Scientist: A glutamate on a loop of the target, near a histidine and a pair of phenylalanines, stands out at this site. The target is mannose-6-phosphate isomerase from Candidatus Uhrbacteria, possibly just one domain of it, and the binder is a nanobody.

Target sequence: MNETTPINIRPWGRYDILETGVAHQVKRITVEPHYRLSLQFHHFRVEHWIVVSGQGLMTLVDQEFQINPGSYVCVPVETLHRVECISDEPLVFIEVWTGSLLNENDIVRVQDDYARVASSSSCSHESY

Starting nanobody: EVQLVESGGGLVQAGGSLRLSCVASGITFGDALSAWYRQPPGNERDWVATIQRSVPVEADSVKGRFTVSRDNAKNTLYLQMNSLEPEDTATYYCWDSTERIWGQGTLVTVSS

Structure prediction before any mutation:
């Protein structure tokens, strides 16, 4: 991946910021077939997901379950979660952030397939 | 008053072991996310390990050497640290999501 890659492109797919307000942010997340996000949690935000297309395998703490178009998932603050696209089409969902601090740096990646989890704190500035 | 109090730090030789404890008062540990962080001298606070419900996760830099656990009957979060290296020298802090507060920290110094 070269240095001109847009900041919204990730190893697993992409995200698009659709709206930003004082107390919310709305994103569209696209996970490419058979890729997965890091296992992660956030200190200050709740995430509300509505699946638009594709199929995913959701991990929410100790539970795994399939999500499909129309599925709703709430990820409370400080809750371990990850999703994998398990369909041959991309998994697309709308993600709404609410909370006391809506900052892209509010992410703790605890397991990451893409070698973005570092031993030092200075390297984790990506929201996904 | 809600408090998290860390203990178990100290001076240890490289290759040694320590067990840190974090005792909560004013709240009861439950299924909520608890975590250990560390702050090396002159550096930022880094995530070390997390437990939520019965799911422990340790940072790659300490995986296989450190183990997080929680005993809800004793209202205590633990960090078992084995095979300590000088790079593990830091103040270790307890975090719990129930009241979203930090402990005061316990210093671990690993000498070579």
């Amino acid at each position: 991946m070269n240095e001109t890659t847009p900041i919204n492109i990730r190893p697993w797919g992409r995200y698009d910021i659709l709206e930003t307000g004082v107390a919310h942010q709305v994103k569209r997340i696209t996970v490419e077939p058979h890729y997965r996000l890091s296992l992660q949690f956030h200190h200050f935000r709740v995430e509300h997901w509505i699946v638009v297309s594709g199929q995913g395998l959701m991990t929410l703490v100790d539970q795994e379950f399939q999500i499909n178009p129309g599925s709703y998932v709430c990820v409370p603050v400080e809750t371990l979660h990850r999703v994998e696209c398990i369909s041959d089409e991309p998994l697309v969902f709308i993600e709404v952030w609410t909370g006391s601090l809506l900052n892209e740096n509010d992410i703790v990646r605890v397991q990451d397939d893409y070698a973005r989890v570092a031993s030092s704190s200075s390297c984790s500035h990506e929201s996904y | 008053e809600v408090q998290l109090v860390e203990s178990g730090g100290g001076l240890v030789q490289a290759g040694g072991s320590l067990r840190l404890s974090c005792v909560a008062s004013g709240i009861t540990f439950g299924d909520a996310l608890s975590a250990w962080y560390r702050q090396p001298p002159g550096n930022e606070r880094d995530w070390v390990a997390t437990i939520q419900r019965s799911v422990p996760v340790e940072a790659d830099s300490v995986k296989g050497r450190f183990t997080v656990s929680r005993d809800n009957a004793k209202n205590t979060l633990y960090l078992q640290m084995n095979s300590l290296e000088p790079e593990d020298t830091a103040t270790y802090y307890c975090w719990d999501s129930t009241e979203r507060i930090w402990g005061q920290g316990t210093l671990v110094t690993v000498s070579s």

How do they meet?

Colleague: That glutamate is Glu78, numbering each chain sequentially rather than by an antibody scheme. The binder's CDR3 lies against it and the target's His43 and Phe44. CDR2 runs from the target's Val61 and Asp62, past Leu80, to Val110, while CDR1 touches Phe41. Every structure and change in binding here is a computational prediction, not an observation.

Scientist: What happens when the binder takes R53T and S97T?

Colleague: That variant ranks lower than the start. Thr53 still touches the target's Val61 but loses arginine's salt bridge to Asp62. In CDR3, Thr97 adds a hydrogen bond to the target's Glu78, which apparently cannot make up for the lost charge pair.

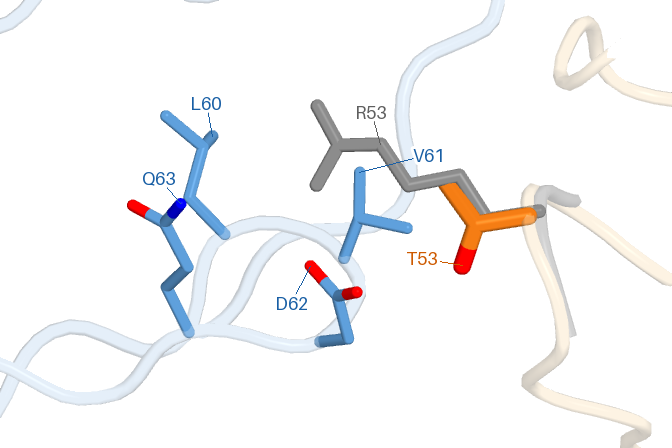
R53T is shown by the target's Leu60, Val61, Asp62 and Gln63, with the old side chain gray, the new one orange and target residues blue. Dashes in these pictures mark polar contacts in a single prediction; only those that persist from model to model count as bonds in the text.

Scientist: And Q52I with R100Y?

Colleague: The pair is predicted to be strongly deleterious, with no reliable pose. The binder's Gln52 had hydrogen-bonded to the target's backbone at Glu78 and Leu80, which an isoleucine side chain cannot do. Tyrosine also removes the charge that paired Arg100 with Glu78. Either loss could matter.

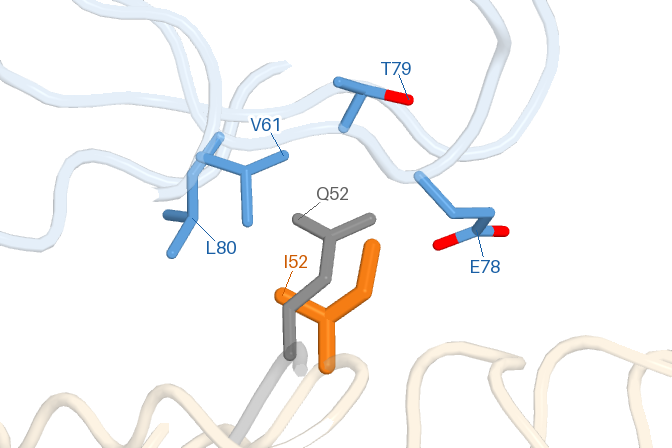
Q52I appears with the target's Val61, Glu78, Thr79 and Leu80.

Scientist: What about V55G and R100D?

Colleague: They rank far lower, and the placement becomes uncertain. Glycine removes the CDR2 side chain that rested on the target's Val61 and Asp62. Asp100 would bring a negative charge near the target's Glu78, so repulsion is plausible.

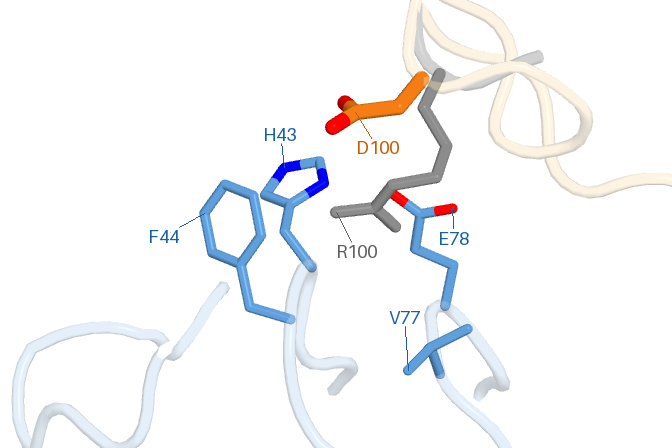
R100D, laid onto the earlier pose, is drawn with the target's His43, Phe44, Val77 and Glu78.

Scientist: Suppose S97D accompanies R100Y.

Colleague: Again the prediction is strongly deleterious, with no trustworthy complex. The binder's Ser97 and Arg100 both met the target's Glu78. Adding an acid while removing a base probably makes CDR3 a poor partner for it.

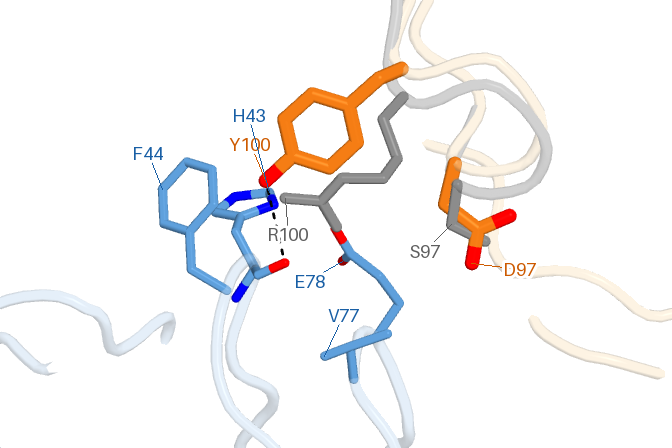
R100Y and S97D are shown near the target's His43, Phe44, Val77 and Glu78.

Scientist: How do Q52Y and W95K fare?

Colleague: Far lower, without a dependable pose. Tyrosine may be too bulky to reproduce Gln52's bonds to the target's backbone. Lysine might suit an acidic neighbor, but it gives up the CDR3 ring that lay against the target's His43 and Glu78.

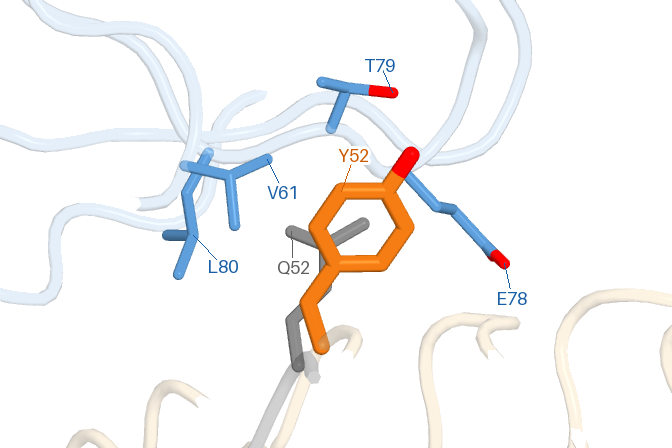
Q52Y is drawn beside the target's Val61, Glu78, Thr79 and Leu80.

Scientist: And Q52Y with S97H?

Colleague: This also ranks far lower and cannot be placed confidently. Histidine could crowd the target's Glu78 where serine fitted. Losing the binder's Gln52 is a recurring suspect, though always alongside another swap.

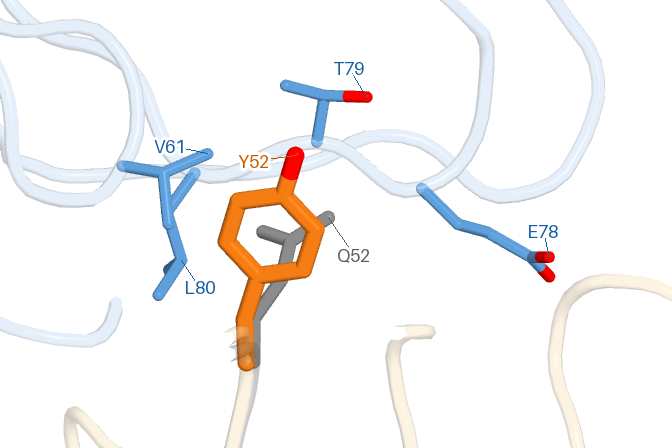
Q52Y, overlaid on the earlier pose, appears with the target's Val61, Glu78, Thr79 and Leu80.

Scientist: What do V57Y and R100G do?

Colleague: Together they are predicted to be neutral, so the start remains the running best. In CDR2, Tyr57 keeps valine's contacts with the target's Val110 and Gln111 and reaches Leu39 and Leu80. Gly100 loses steady contact with the target, and the binder's Val55 leaves Val61. Gains and losses may cancel, but evidently the pose can survive without Arg100.

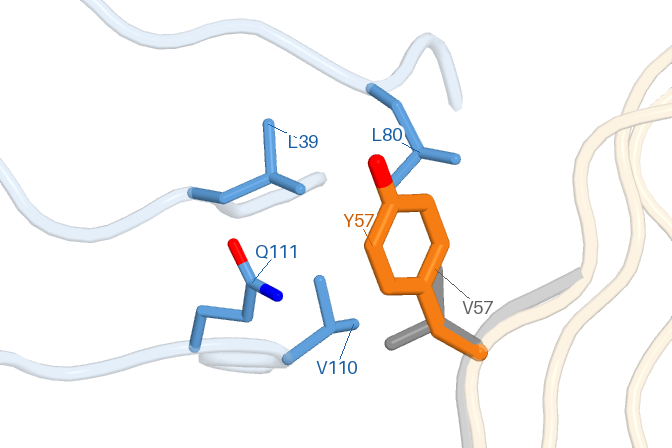
V57Y is shown among the target's Leu39, Leu80, Val110 and Gln111.

Scientist: What if V57Y comes with S97G?

Colleague: That ranks higher and becomes the running best. Tyr57 spreads over the target's hydrophobic Leu39, Leu80 and Val110. Gly97 gives up serine's contact with the target's Glu78, and the binder's Arg100 leaves Phe44 but keeps its salt bridge. Broader nonpolar packing may help, though glycine could also let CDR3 settle differently.

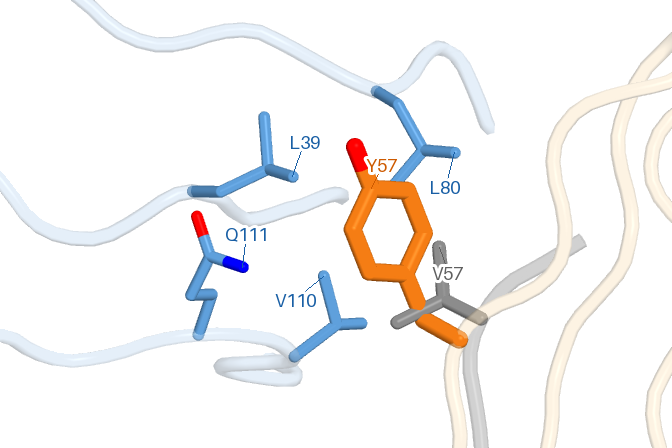
V57Y appears against the target's Leu39, Leu80, Val110 and Gln111.

Scientist: From there, what about L33F and R100D?

Colleague: They are predicted to be strongly deleterious, leaving no credible pose. Leu33 in CDR1 fitted against the target's Phe41 and Glu78, where a ring may be too large. Asp100 again replaces a salt bridge with likely repulsion.

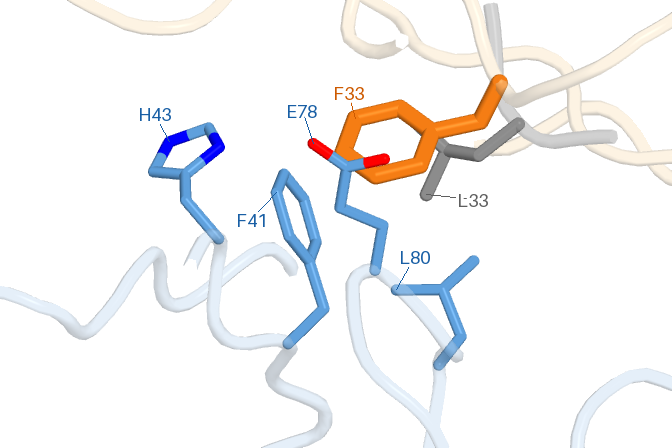
L33F is drawn with the target's Phe41, His43, Glu78 and Leu80.

Scientist: And F29L with E99N?

Colleague: The variant ranks about level and is not kept. Neither position, in CDR1 and CDR3 respectively, touches the target steadily before or after. The binder's Trp95 gains a hydrogen bond to Glu78 and its Arg100 regains Phe44, without a predicted benefit.

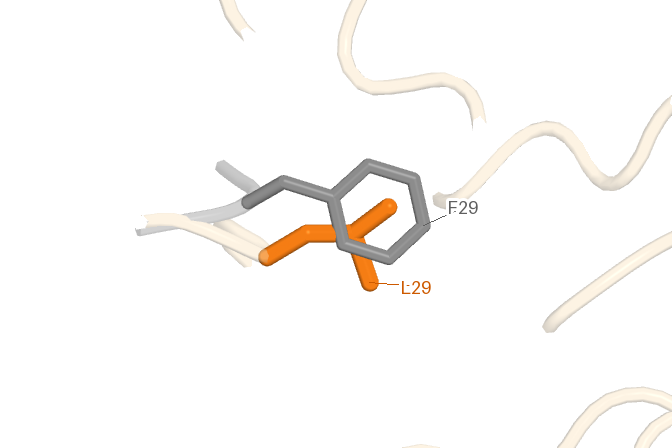
F29L is shown with no target residue close enough to draw.

Scientist: How about V55T and E58M in CDR2?

Colleague: They rank lower. Threonine is about valine's size but more polar, and it loses the contact with the target's Asp62. Met58 lacks even glutamate's faint touch on the target's Val110. Thinner packing along this loop may be the cost.

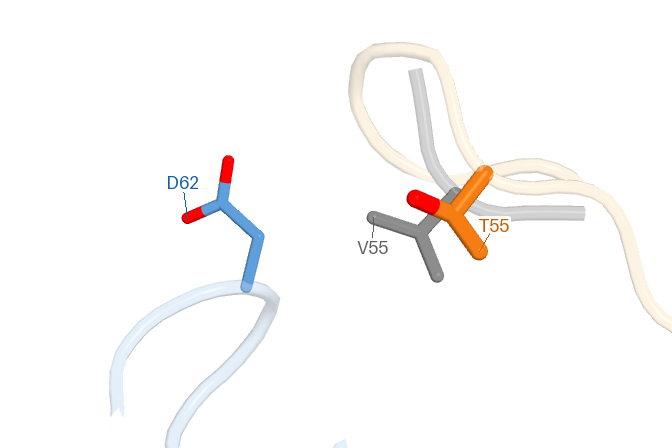
V55T appears beside the target's Asp62.

Scientist: What comes of T50Y and Y57H?

Colleague: A strongly deleterious prediction, with the pose unresolved. Thr50 in CDR2 sat against the target's Phe41, perhaps without room for tyrosine. His57 offers a smaller, more polar ring to the target's Leu39, Leu80 and Val110.

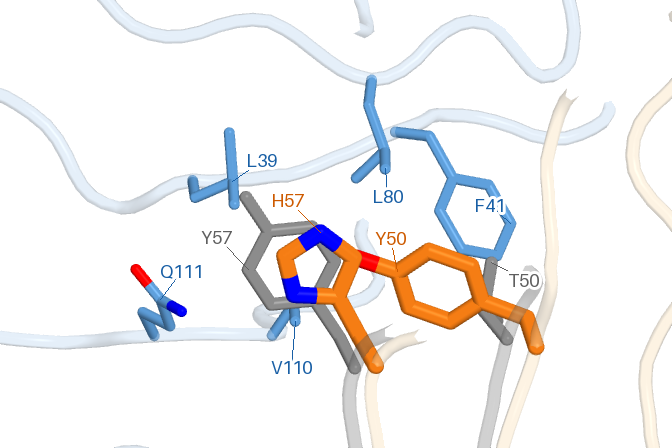
Y57H and T50Y are drawn with the target's Leu39, Phe41, Leu80, Val110 and Gln111.

Scientist: And Y57L with R100N?

Colleague: That ranks far lower, with no reliable placement. Leucine stays hydrophobic but may cover the target's Leu39 and Leu80 less well than tyrosine, and Asn100 cannot form a salt bridge to Glu78. Since valine is tolerated at binder position 57, size alone does not explain it.

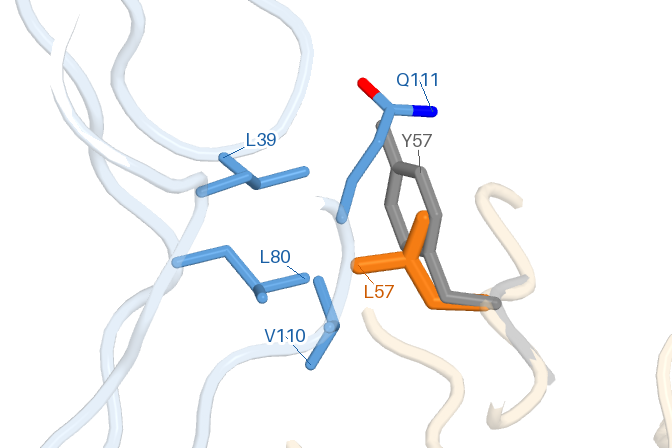
Y57L, set onto the earlier pose, is shown with the target's Leu39, Leu80, Val110 and Gln111.

Scientist: What about the reversion Y57V, together with W95Y?

Colleague: It is predicted to be beneficial and becomes the running best. Val57 retreats to the target's Val110 and Gln111. Where Trp95 lay against the target's His43, Tyr95 both packs against and hydrogen-bonds to His43 and Glu78. The binder's Arg100 now rests on His43 and Phe44 but loses its salt bridge, and its framework Tyr37 loses a hydrogen bond to His43. A ring with a hydroxyl plausibly suits this polar spot, though the swaps are not separated.

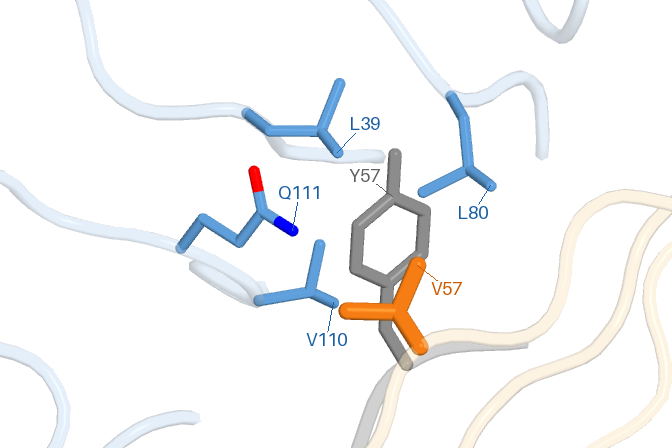
Y57V is drawn near the target's Leu39, Leu80, Val110 and Gln111.

Scientist: How does that design take L33K and R100N?

Colleague: The variant ranks far lower and has no convincing pose. Lys33 would put a charge against the target's Phe41, despite having Glu78 nearby. Asn100 may be too short to keep arginine's hydrogen bond to the target's His43 backbone and its packing on Phe44.

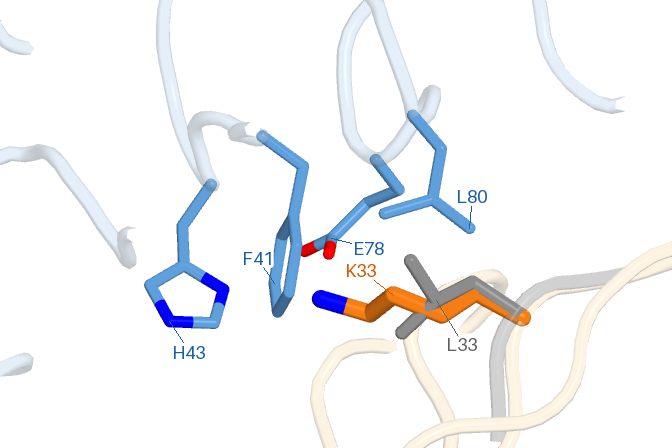
L33K, placed on the earlier pose, appears with the target's Phe41, His43, Glu78 and Leu80.

Scientist: And T50V with R100K?

Colleague: This ranks higher, making it the running best. Thr50 only grazed the target, whereas Val50, with a methyl in place of the hydroxyl, sits against the nonpolar Phe41 and Leu80. Lys100 keeps arginine's contacts with the target's His43 and Phe44, including the backbone hydrogen bond, and restores the salt bridge to Glu78. Both swaps could contribute.

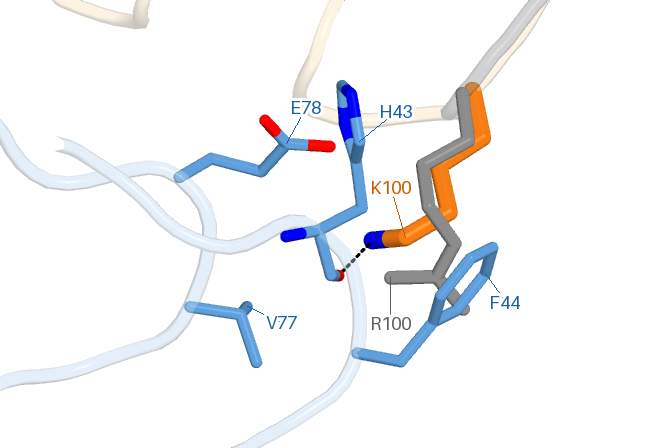
R100K is shown with the target's His43, Phe44, Val77 and Glu78.

Scientist: What happens with V50R and K100T?

Colleague: They are predicted to be strongly deleterious, and the pose shifts. Arg50 still touches the target's Phe41 and gains a salt bridge and a backbone hydrogen bond with Glu78, but leaves Leu80. Thr100 has no steady contact. The binder's Leu33 loses Phe41, its Trp47 moves from Val110 to Phe41, and its Gln52 loses the bond to Leu80. Reaching the target's acid from here seems to disturb the surrounding fit.

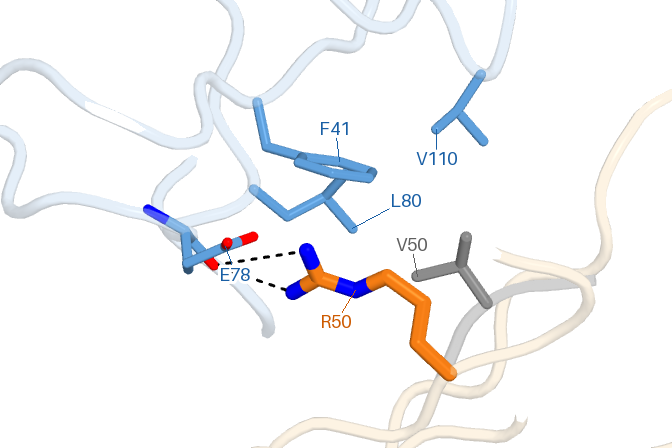
V50R is drawn among the target's Phe41, Glu78, Leu80 and Val110.

Scientist: What about D31N and E58I?

Colleague: The predicted effect is neutral, and neither is kept. Each removes a negative charge, from CDR1 and CDR2 respectively, but neither position has steady contact with the target before or after.

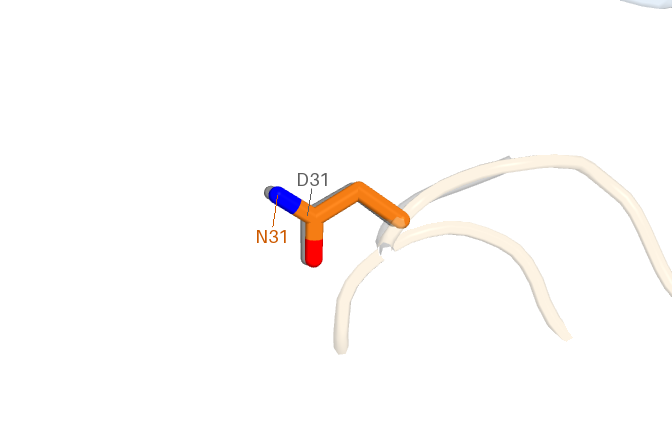
D31N appears with no target residue near enough to be drawn.

Scientist: And S54R with V57Y?

Colleague: They rank about level, so the running best stands. Position 54 in CDR2 makes no steady contact with either side chain. Tyr57 extends from the target's Val110 to Leu39, Leu80 and Gln111, while the binder's Val55 loses Val61. A wider footprint brings no clear predicted gain here.

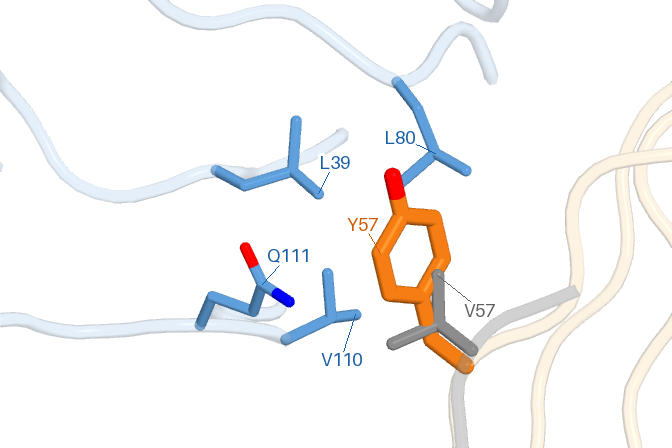
V57Y is shown beside the target's Leu39, Leu80, Val110 and Gln111.

Scientist: Which design is best overall?

Colleague: The one carrying T50V, W95Y, S97G and R100K, with Val57 as it began. It ranks far higher than the start, and its interface is predicted with confidence.

Final nanobody: EVQLVESGGGLVQAGGSLRLSCVASGITFGDALSAWYRQPPGNERDWVAVIQRSVPVEADSVKGRFTVSRDNAKNTLYLQMNSLEPEDTATYYCYDGTEKIWGQGTLVTVSS

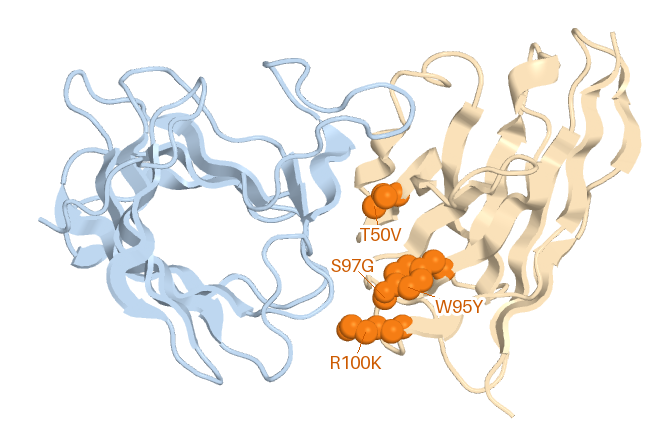
The final complex shows the target in pale blue, the binder in pale orange and side chains that differ from the start as orange spheres.

Scientist: So what does this target want from a binder?

Colleague: At the target's His43, Phe44 and Glu78, the predictions favor a hydrogen-bonding ring at binder position 95 and a long, positive side chain at 100, as Tyr95 and Lys100 provide. Position 97 can be as small as glycine. The target's Phe41 and Leu80 suit modest hydrophobic groups, supplied by the binder's Leu33 and Val50.

Along CDR2, they favor Gln52 for bonding to the target's backbone, Arg53 opposite Asp62, and Val55 against Val61 and Asp62. The binder's framework Trp47 covers the target's Val108 and Val110, and either valine or tyrosine at binder position 57 can meet Val110.

The predictions disfavor acids facing the target's Glu78, rings or charges at binder positions 33 and 50, and replacing the binder's Gln52. Because the swaps came in pairs, those cautions are inferences about the individual positions.